The target is a CheW-like domain-containing protein from an unclassified Clostridium, and the sequence used here may be just one domain of it.

Target sequence: METPYMLIYTGNLYFLIETDRIEAVVSRQKRMSGEVPVFLLDRLCGLTGDGENEYVLLLNAGDAKFGIAVEMAEGLLNVKDTDQLFLPEEVRCRANQYLEAAVPIDREECPAAYCVNVLELYKKAVETEPSYWM

The binder was a nanobody, with three variable loops, CDR1, CDR2 and CDR3. Both chains are numbered sequentially, without an antibody numbering scheme.

Starting design: QVQLQESGGGLVQAGGSLRLSCAKSGRGIIFLSVGWFRQAPGKEREFVAAIGLLNDKTNYADSVKGRFTILRDKGMNTAYLQMNSLEPEDTAVYYCAADTRAKPNPETFEFWGQGTQVTVSS

The two are predicted to dock like this:
């Protein structure tokens, strides 16, 4: 079985967001109702990227909506269930609950991407202050 | 600024085929949906076809089902409308439209091309 993801880049890492969670990808400059909190994904992950976070993915977390700002959204990747390397229990903690698996990708400089559990990411995000409202 | 550019329009005899292309140029915006619309003289613009770029789900107007096919390349930069078995009633200006939402309302697509004329002679 294969699941479609969007491949995104921020904080010098690649992440995979399931397409069913994505409602839109917009410019950081986009103005909306002012009711959608936006978080920097690299900051949520404790990372520091080299580029600007120019894109915002608008995500659904059940009934809630939020945005994550990222450096690049690079396209679609269909991921086979058998290619997912789930994080073992020994490395899981409160700080990484939103990461489900690593998936090999065809990138020389960074050969893996991390599947993100959007609901768990939202739970982590609401413990912090949003970077801005959109 | 991001722009949409249609190409491939022209004159064709009834029963013939044309393939329209819609190319995105510019940076800073990622489209998640693309559609084709058309407007004949004296008529309102009408929906023809759309494709979701995240899941390749397609929708067609009843008047073109089985004759037209919306396609896209593997990137998110080019969409096509393959039009077969053309009829004189298909004569119109065809517009490419795109949106940053995955499931936009067809009447509210945000980005539009300039249009390309398709003329089907009897």
């Amino acid at each position: 079985m294969e699941t479609p993801y969007m491949l995104i880049y921020t904080g010098n890492l690649y992440f995979l967001i399931e397409t069913d969670r994505i409602e839109a990808v917009v410019s950081r400059q986009k103005r909306m109702s002012g009711e959608v909190p936006v978080f920097l994904l690299d900051r949520l992950c404790g990372l520091t990227g080299d580029g600007e976070n120019e894109y915002v993915l608008l995500l659904n977390a059940g009934d809630a909506k939020f945005g994550i700002a990222v450096e690049m959204a690079e396209g679609l990747l269909n991921v086979k269930d058998t290619d997912q390397l789930f994080l073992p229990e020994e490395v899981r903690c409160r700080a990484n609950q939103y990461l489900e698996a690593a998936v090999p990708i065809d990138r020389e400089e960074c050969p893996a991407a991390y599947c993100v559990n959007v609901l768990e990411l939202y739970k982590k995000a609401v413990e912090t202050e949003p970077s801005y409202w959109m | 600024q991001v722009q949409l550019q249609e190409s491939g329009g022209g004159l064709v005899q009834a029963g013939g085929s044309l393939r329209l292309s819609c190319a995105k140029s510019g940076r800073g915006i990622i489209f998640l949906s693309v559609g084709w619309f058309r407007q004949a003289p004296g008529k309102e613009r009408e929906f023809v076809a759309a494709i979701g770029l995240l899941n390749d789900k397609t929708n067609y107007a009843d008047s073109v089902k089985g004759r037209f096919t919306i396609l896209r390349d593997k990137g998110m930069n080019t969409a096509y409308l393959q039009m077969n078995s053309l009829e004189p009633e298909d004569t119109a200006v065809y517009y490419c439209a795109a949106d940053t939402r995955a499931k936009p309302n067809p009447e509210t697509f945000e980005f539009w091309g300039q249009g390309t004329q398709v003329t089907v002679s009897s």

The site on the target consists mostly of strand residues, including Pro4, Met6, Glu23 to Val26, Tyr55, Leu58 and Ala73 to Leu76. Thr19 lies in a helix, and Ile22 and Met32 lie in loops. All structures and binding effects described here came from computation, not from experiment.

Each step made substitutions in the working design, the best one found up to that point. At first this was the starting design, which could not be placed reliably on the target.

## Step 1: positions 32, 53 and 54

Leu32→Arg in CDR1, with Leu53→Phe and Leu54→Phe in CDR2, gave a predicted loss. The substitutions put a positive charge in one loop and aromatic rings in the other. Neither version had a dependable binding pose, so contacts could not explain the difference. The starting design was kept.

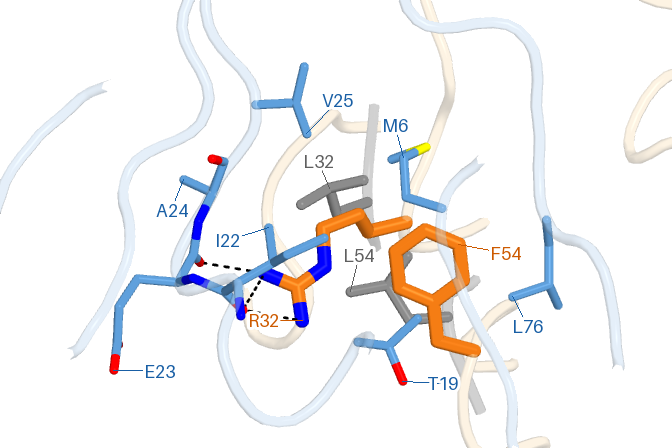
Leu54→Phe and Leu32→Arg near target Thr19, Ile22, Ala24 and Val25, with old side chains in gray, new ones in orange and target residues in blue. Throughout, dashed lines are the polar contacts of just the one model drawn; the discussion ignores those that don't recur across predictions.

## Step 2: positions 28, 54 and 110

With Gly28→Asn in CDR1, Leu54→Ile in CDR2 and Glu110→Tyr in CDR3, the nanobody was predicted to bind more weakly. Asparagine allows less backbone freedom than glycine, isoleucine branches closer to the backbone than leucine, and tyrosine replaced a negative charge with a ring. The pose remained uncertain, leaving the cause unknown, and the variant was dropped.

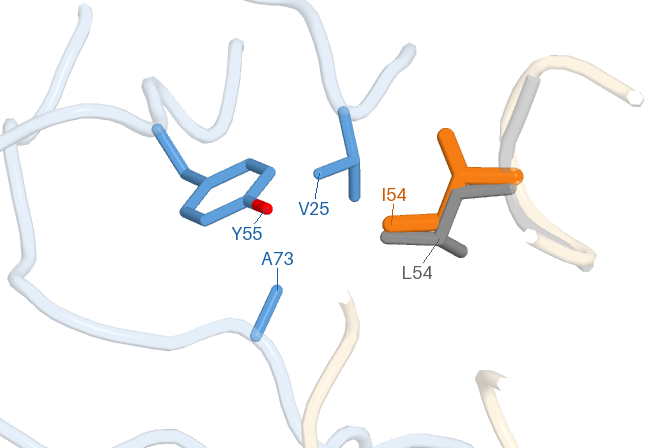
Leu54→Ile with target Val25, Tyr55 and Ala73, the old binder laid onto the new pose.

## Step 3: positions 32 and 54

The predicted effect of Leu32→Phe and Leu54→Tyr was negative. Both exchanged a leucine for a larger, more rigid aromatic side chain. That added surface did not settle the nanobody on the target, and there were no trustworthy contacts to interpret. Both leucines stayed.

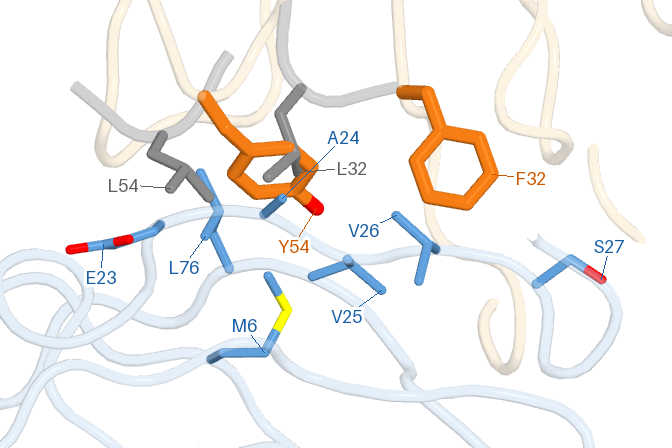
Leu32→Phe and Leu54→Tyr with target Met6, Glu23 to Ser27 and Leu76.

## Step 4: positions 29, 53 and 102

Ile29→Gly, Leu53→Trp and Ala102→Asp, one in each loop, produced a predicted loss. CDR1 gave up a hydrophobic side chain, CDR2 gained a very large one, and CDR3 acquired a negative charge. Without a reliable placement, their effects could not be traced, and none was kept.

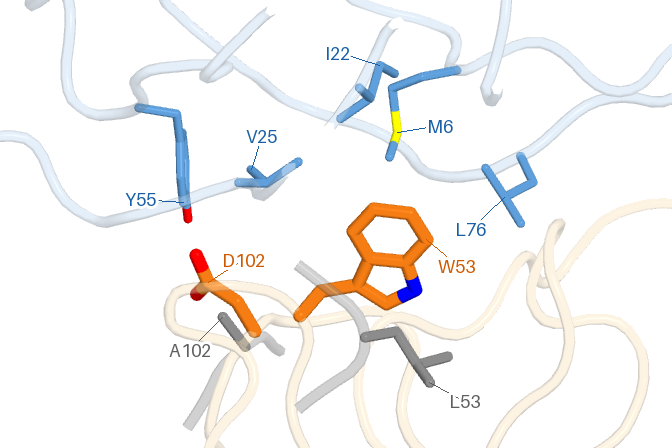
Leu53→Trp and Ala102→Asp with target Met6, Ile22, Val25, Tyr55 and Leu76, the old binder laid onto the new pose.

## Step 5: positions 102 and 110

A variant carrying Ala102→Asp and Glu110→Asp was predicted to bind more weakly. These CDR3 substitutions added one acidic side chain and shortened another. Extra negative charge might be unwelcome near the target's Glu23, but no credible pose supported that guess. The starting design remained the working design.

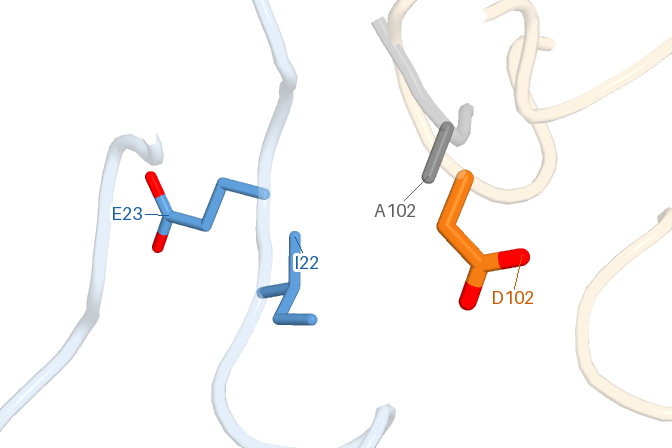
Ala102→Asp beside target Ile22 and Glu23.

## Step 6: positions 53 and 101

Leu53→Ile in CDR2 and Arg101→Trp in CDR3 brought a predicted gain. The nanobody now had a well-defined pose, in which Trp101 lay against the target's Glu23, Ala24, Met32 and Leu58, while Ile53 only grazed the target's Leu76.

Tryptophan's broad ring suits a patch of methionine, leucine and alanine, and it may have helped fix the pose, although its effect was not separated from that of Ile53. Both substitutions entered the working design.

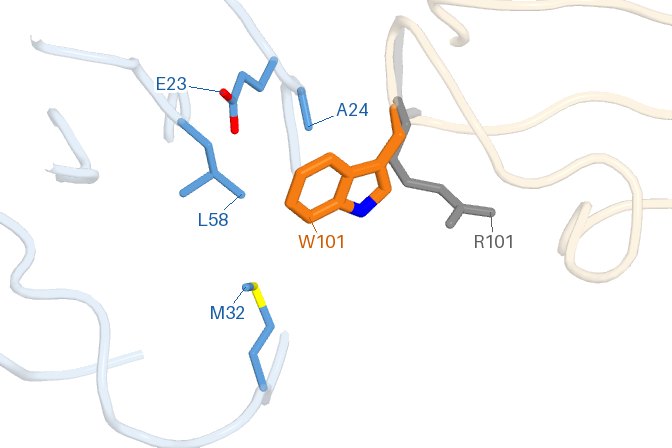
Arg101→Trp with target Glu23, Ala24, Met32 and Leu58.

## Step 7: positions 28 and 32

Gly28→Ser and Leu32→Phe, both in CDR1, had a negative predicted effect. In the working design, Gly28 brushed the target's Tyr55, and Leu32 rested on the target's Ala24 and Val25. The variant could no longer be placed with confidence. A phenyl ring may have fitted poorly where leucine had sat, but the serine changed alongside it. Neither was carried forward.

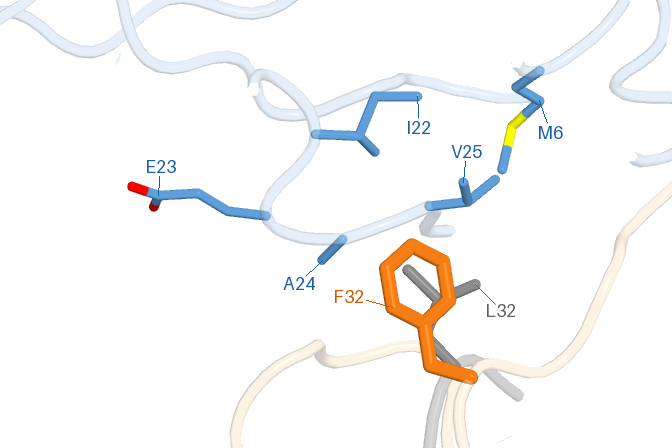
Leu32→Phe with target Met6 and Ile22 to Val25.

## Step 8: positions 32, 53 and 54

Leu32→Ala, Ile53→Met and Leu54→Ile caused a large predicted loss. All three original residues had touched the target: Leu32 at Ala24 and Val25, Ile53 lightly at Leu76, and Leu54 at Thr19, Ile22 and Leu76.

The defined pose disappeared. Alanine probably could not cover the surface that leucine had, and the CDR2 substitutions altered shape even though they stayed hydrophobic. The working design was unchanged.

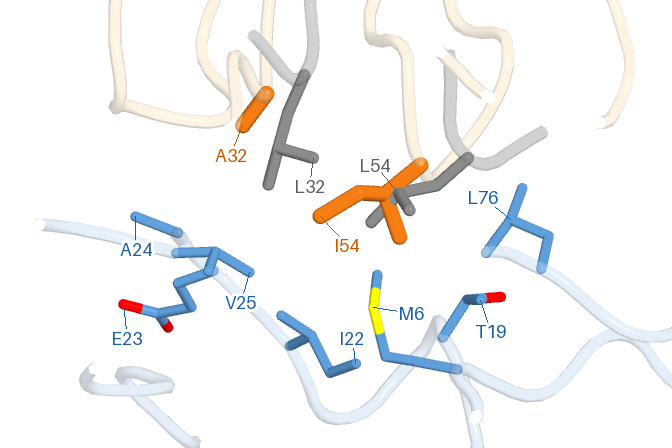
Leu54→Ile and Leu32→Ala with target Met6, Thr19, Ile22 to Val25 and Leu76.

## Step 9: positions 54 and 100

Leu54→Thr in CDR2 and Thr100→Ser in CDR3 left predicted binding about the same. Thr54 still met the target's Thr19 but gave up leucine's contacts with Ile22 and Leu76. Ser100 preserved the backbone-to-backbone hydrogen bond with the target's Val25 and added a side-chain hydrogen bond to that backbone.

The new bond may have offset the lost packing, or Leu54 may have contributed little. With no clear gain, the variant was set aside.

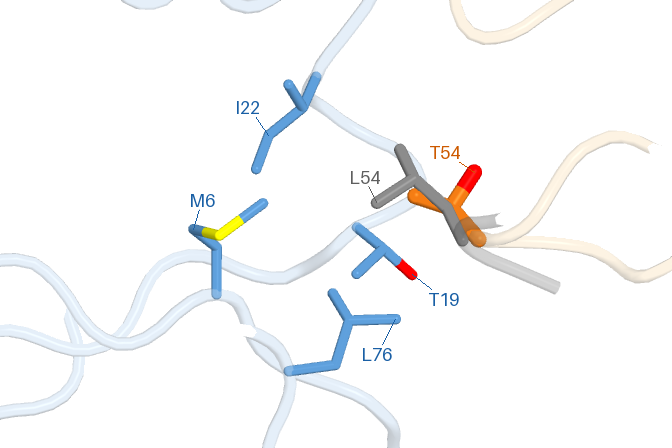
Leu54→Thr with target Met6, Thr19, Ile22 and Leu76.

## Step 10: positions 30, 54 and 100

After Ile30→Val, Leu54→Tyr and Thr100→Phe, the nanobody was predicted to bind much more weakly. Ile30 in CDR1 had nestled against the target's Val25 and Tyr55, Leu54 had covered its Thr19, Ile22 and Leu76, and Thr100 had paired with its Val25 backbone.

The variant had no dependable pose. Shortening one hydrophobic side chain while adding rings at the other positions plausibly spoiled the fit, though no single cause could be identified. It was discarded.

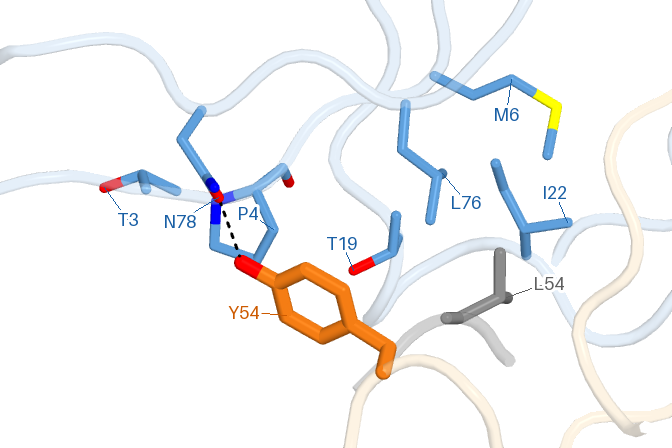
Leu54→Tyr with target Pro4, Met6, Thr19, Ile22 and Leu76.

## Step 11: positions 28 and 101

Gly28→Ser combined with Trp101→Arg yielded a predicted gain. Ser28 formed a hydrogen bond with the target's Tyr55, which glycine had only skimmed. The restored Arg101 made faint contact with the target's Glu23 and Ala24 and lost the tryptophan's reach to Met32 and Leu58.

The serine hydroxyl offered a plausible source of the gain, and its presence here pointed to Phe32 as the likelier problem in step 7. The pose also evidently survived without tryptophan. Both substitutions were adopted.

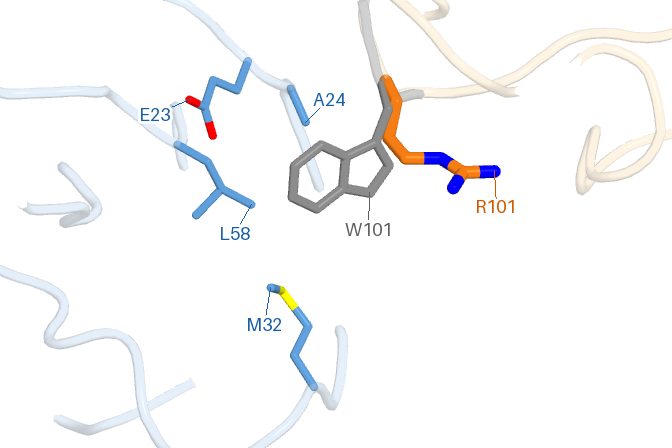
Trp101→Arg with target Glu23, Ala24, Met32 and Leu58.

## Step 12: positions 33, 102 and 110

The predicted effect of Ser33→Thr in CDR1, with Ala102→Phe and Glu110→Asp in CDR3, was strongly negative. Ser33 had made no lasting target contact, but Ala102 had shared a backbone hydrogen bond with the target's Glu23, and Glu110 had formed a salt bridge with the target's Lys30.

The placement became unreliable. A bulky ring may have disturbed the backbone pairing, and the shorter aspartate may have fallen short of the lysine. The working design stood.

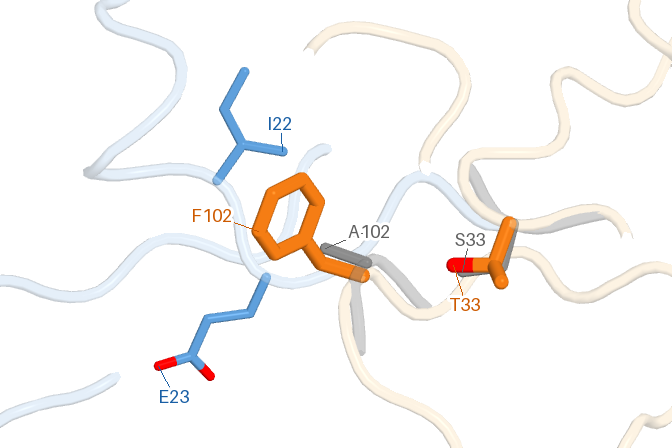
Ala102→Phe and Ser33→Thr with target Ile22 and Glu23, the variant laid onto the earlier design's pose.

## Step 13: positions 54, 102 and 105

Leu54→Gly, Ala102→Asn and Asn105→Ser gave a large predicted gain. Gly54 retained only glancing contacts, with the target's Pro4, Thr19 and Asp20. Its neighbor Ile53, however, now pressed against the target's Thr19 and Ile22 and made a backbone hydrogen bond to Thr19. Removing the leucine may have let CDR2 settle so that Ile53 took over the packing.

Asn102 kept the backbone bond to the target's Glu23, and CDR3 position 105 had no stable contact before or after. The salt bridge from Glu110 to the target's Lys30 was lost, suggesting that it was dispensable. All three substitutions were carried forward, with their separate contributions unresolved.

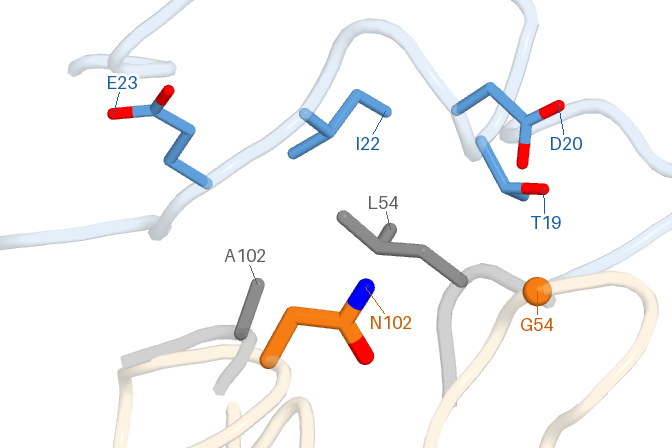
Leu54→Gly and Ala102→Asn with target Thr19, Asp20, Ile22 and Glu23, the old binder laid onto the new pose.

## Step 14: positions 33, 57 and 101

With Ser33→Thr, Lys57→Thr in CDR2 and Arg101→Trp, the nanobody was predicted to bind more tightly. Positions 33 and 57 made no persistent target contact in either form. Arg101 had leaned on the target's Ala24, whereas Trp101 also reached Glu23, Met32 and Leu58. Ile53 lost its backbone bond to the target's Thr19.

The wider hydrophobic coverage was the most visible explanation, though the threonines could have acted indirectly. It also suggested that the gain in step 11 came despite the removal of tryptophan. This variant became the working design.

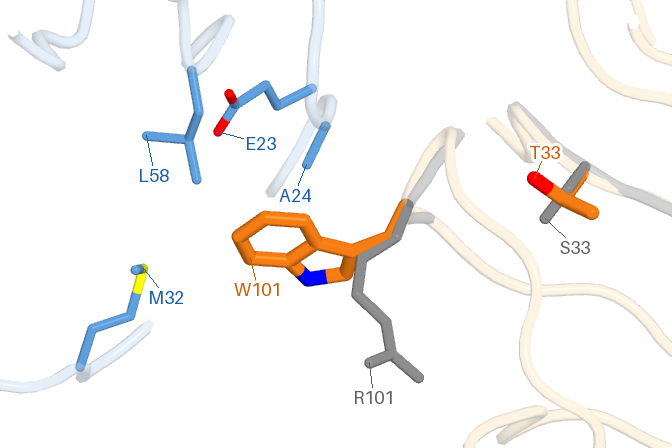
Arg101→Trp and Ser33→Thr with target Glu23, Ala24, Met32 and Leu58.

## Step 15: positions 28, 100 and 101

Ser28→Tyr, Thr100→Trp and Trp101→Ile led to a large predicted loss. Tyr28 made only marginal contact with the target's Tyr55, as Ser28 did by this stage. Trp100 kept the backbone bond to the target's Val25 and spread over its Ala24, Val26, Lys30 and Met32. Ile101 scarcely reached the target's Glu23 and Ala24, and Ile53 came away from its Ile22.

Moving the ring one position along thus created new contacts, but these apparently did not make up for those lost. The substitutions were not kept.

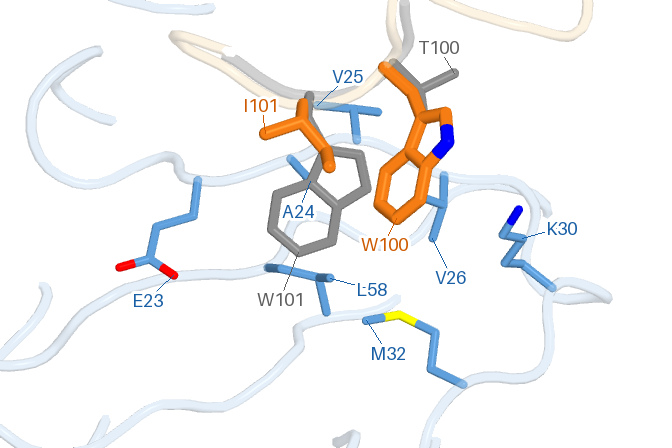
Thr100→Trp and Trp101→Ile with target Glu23 to Val26, Lys30, Met32 and Leu58.

## Step 16: positions 27 and 30

The CDR1 pair Arg27→Lys and Ile30→Ser was predicted to bind far more weakly. Position 27 stayed positively charged and had no regular contact with the target. Ile30 had sat against the target's Val25, Tyr55 and Ala73, and serine exchanged that packing for a hydrogen bond to the Ala73 backbone.

A small polar side chain probably left this hydrophobic patch poorly covered, making position 30 the likelier source of the loss. The working design was retained.

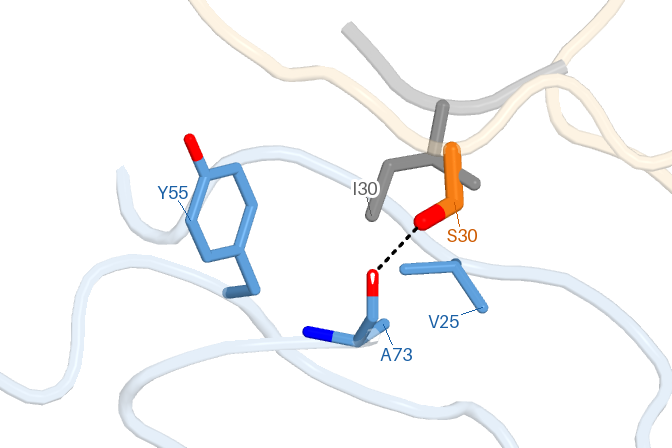
Ile30→Ser with target Val25, Tyr55 and Ala73.

## Step 17: positions 32 and 54

For Leu32→Met and Gly54→Gln, the predicted effect was strongly negative. The binder's Met32 touched the target's Ile22 instead of Ala24 and Val25, and Gln54 hydrogen-bonded to the target's Asp20. Elsewhere, binder Ile30 lost contact with target Tyr55, binder Ile53 with target Ile22, and binder Asn55 with target Pro4.

The longer side chains appeared to have shifted both loops, costing more than the new hydrogen bond returned. Neither was adopted.

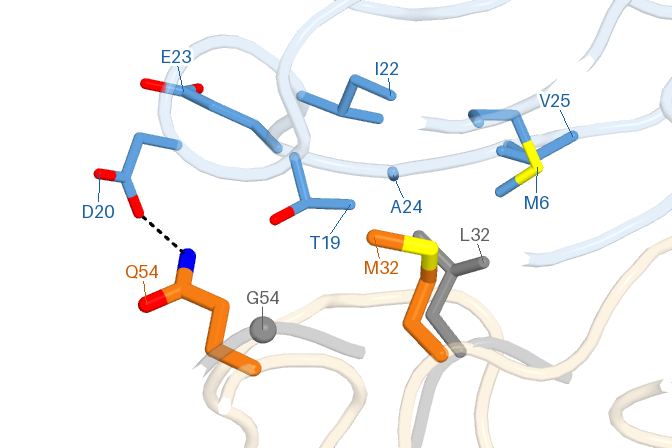
Leu32→Met and Gly54→Gln with target Met6, Thr19, Asp20 and Ile22 to Val25.

## The resulting design

The best design overall came from step 14. It had a confidently modelled interface and was predicted to bind much more tightly than the start. It carried Gly28→Ser, Ser33→Thr, Leu53→Ile, Leu54→Gly, Lys57→Thr, Arg101→Trp, Ala102→Asn and Asn105→Ser.

Final design: QVQLQESGGGLVQAGGSLRLSCAKSGRSIIFLTVGWFRQAPGKEREFVAAIGIGNDTTNYADSVKGRFTILRDKGMNTAYLQMNSLEPEDTAVYYCAADTWNKPSPETFEFWGQGTQVTVSS

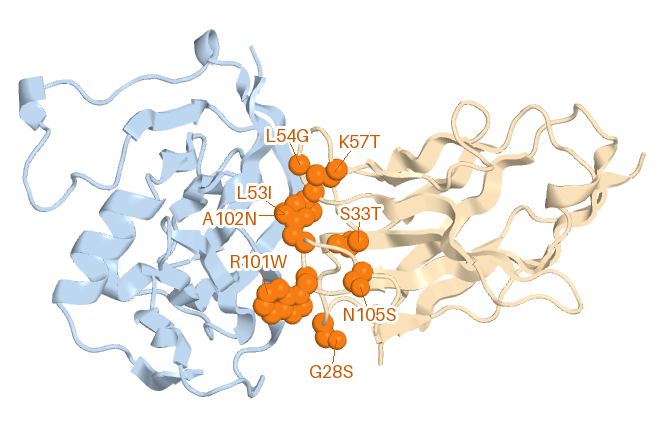
The whole final complex, with the target in pale blue, the binder in pale orange and side chains that differ from the start as orange spheres.

## What this target wants from a binder

The predictions favored backbone pairing along the target's Glu23 to Val25 strand. Binder Thr100 bonded to Val25 and binder Asn102 to Glu23, with the asparagine side chain also bonding to the target's Ile22 backbone. Small or modest uncharged side chains suited these two positions. Between them, tryptophan at 101 best covered the target's Ala24, Met32 and Leu58, although arginine was tolerated.

Around this pairing, the predictions favored branched hydrophobic side chains: Ile30 against the target's Val25, Tyr55 and Ala73, Leu32 against its Ala24 and Val25, and Ile53 against its Thr19, Ile22 and Leu76. Glycine at 54 appeared to leave room for Ile53, and binder Asn55 rested on the target's Pro4. The unchanged framework also took part, with binder Lys74 pairing backbones with target Leu76, and binder Met76 lying against target Met6, Gly75 and Leu76.

The predictions disfavored variants that shrank Ile30, replaced Leu32, or put aromatic rings at 53, 54, 100 or 102. They also disfavored those that gained a hydrogen bond while giving up packing at Ile30, Leu32 or Ile53. Because every step combined substitutions, these preferences are inferences from the overall pattern.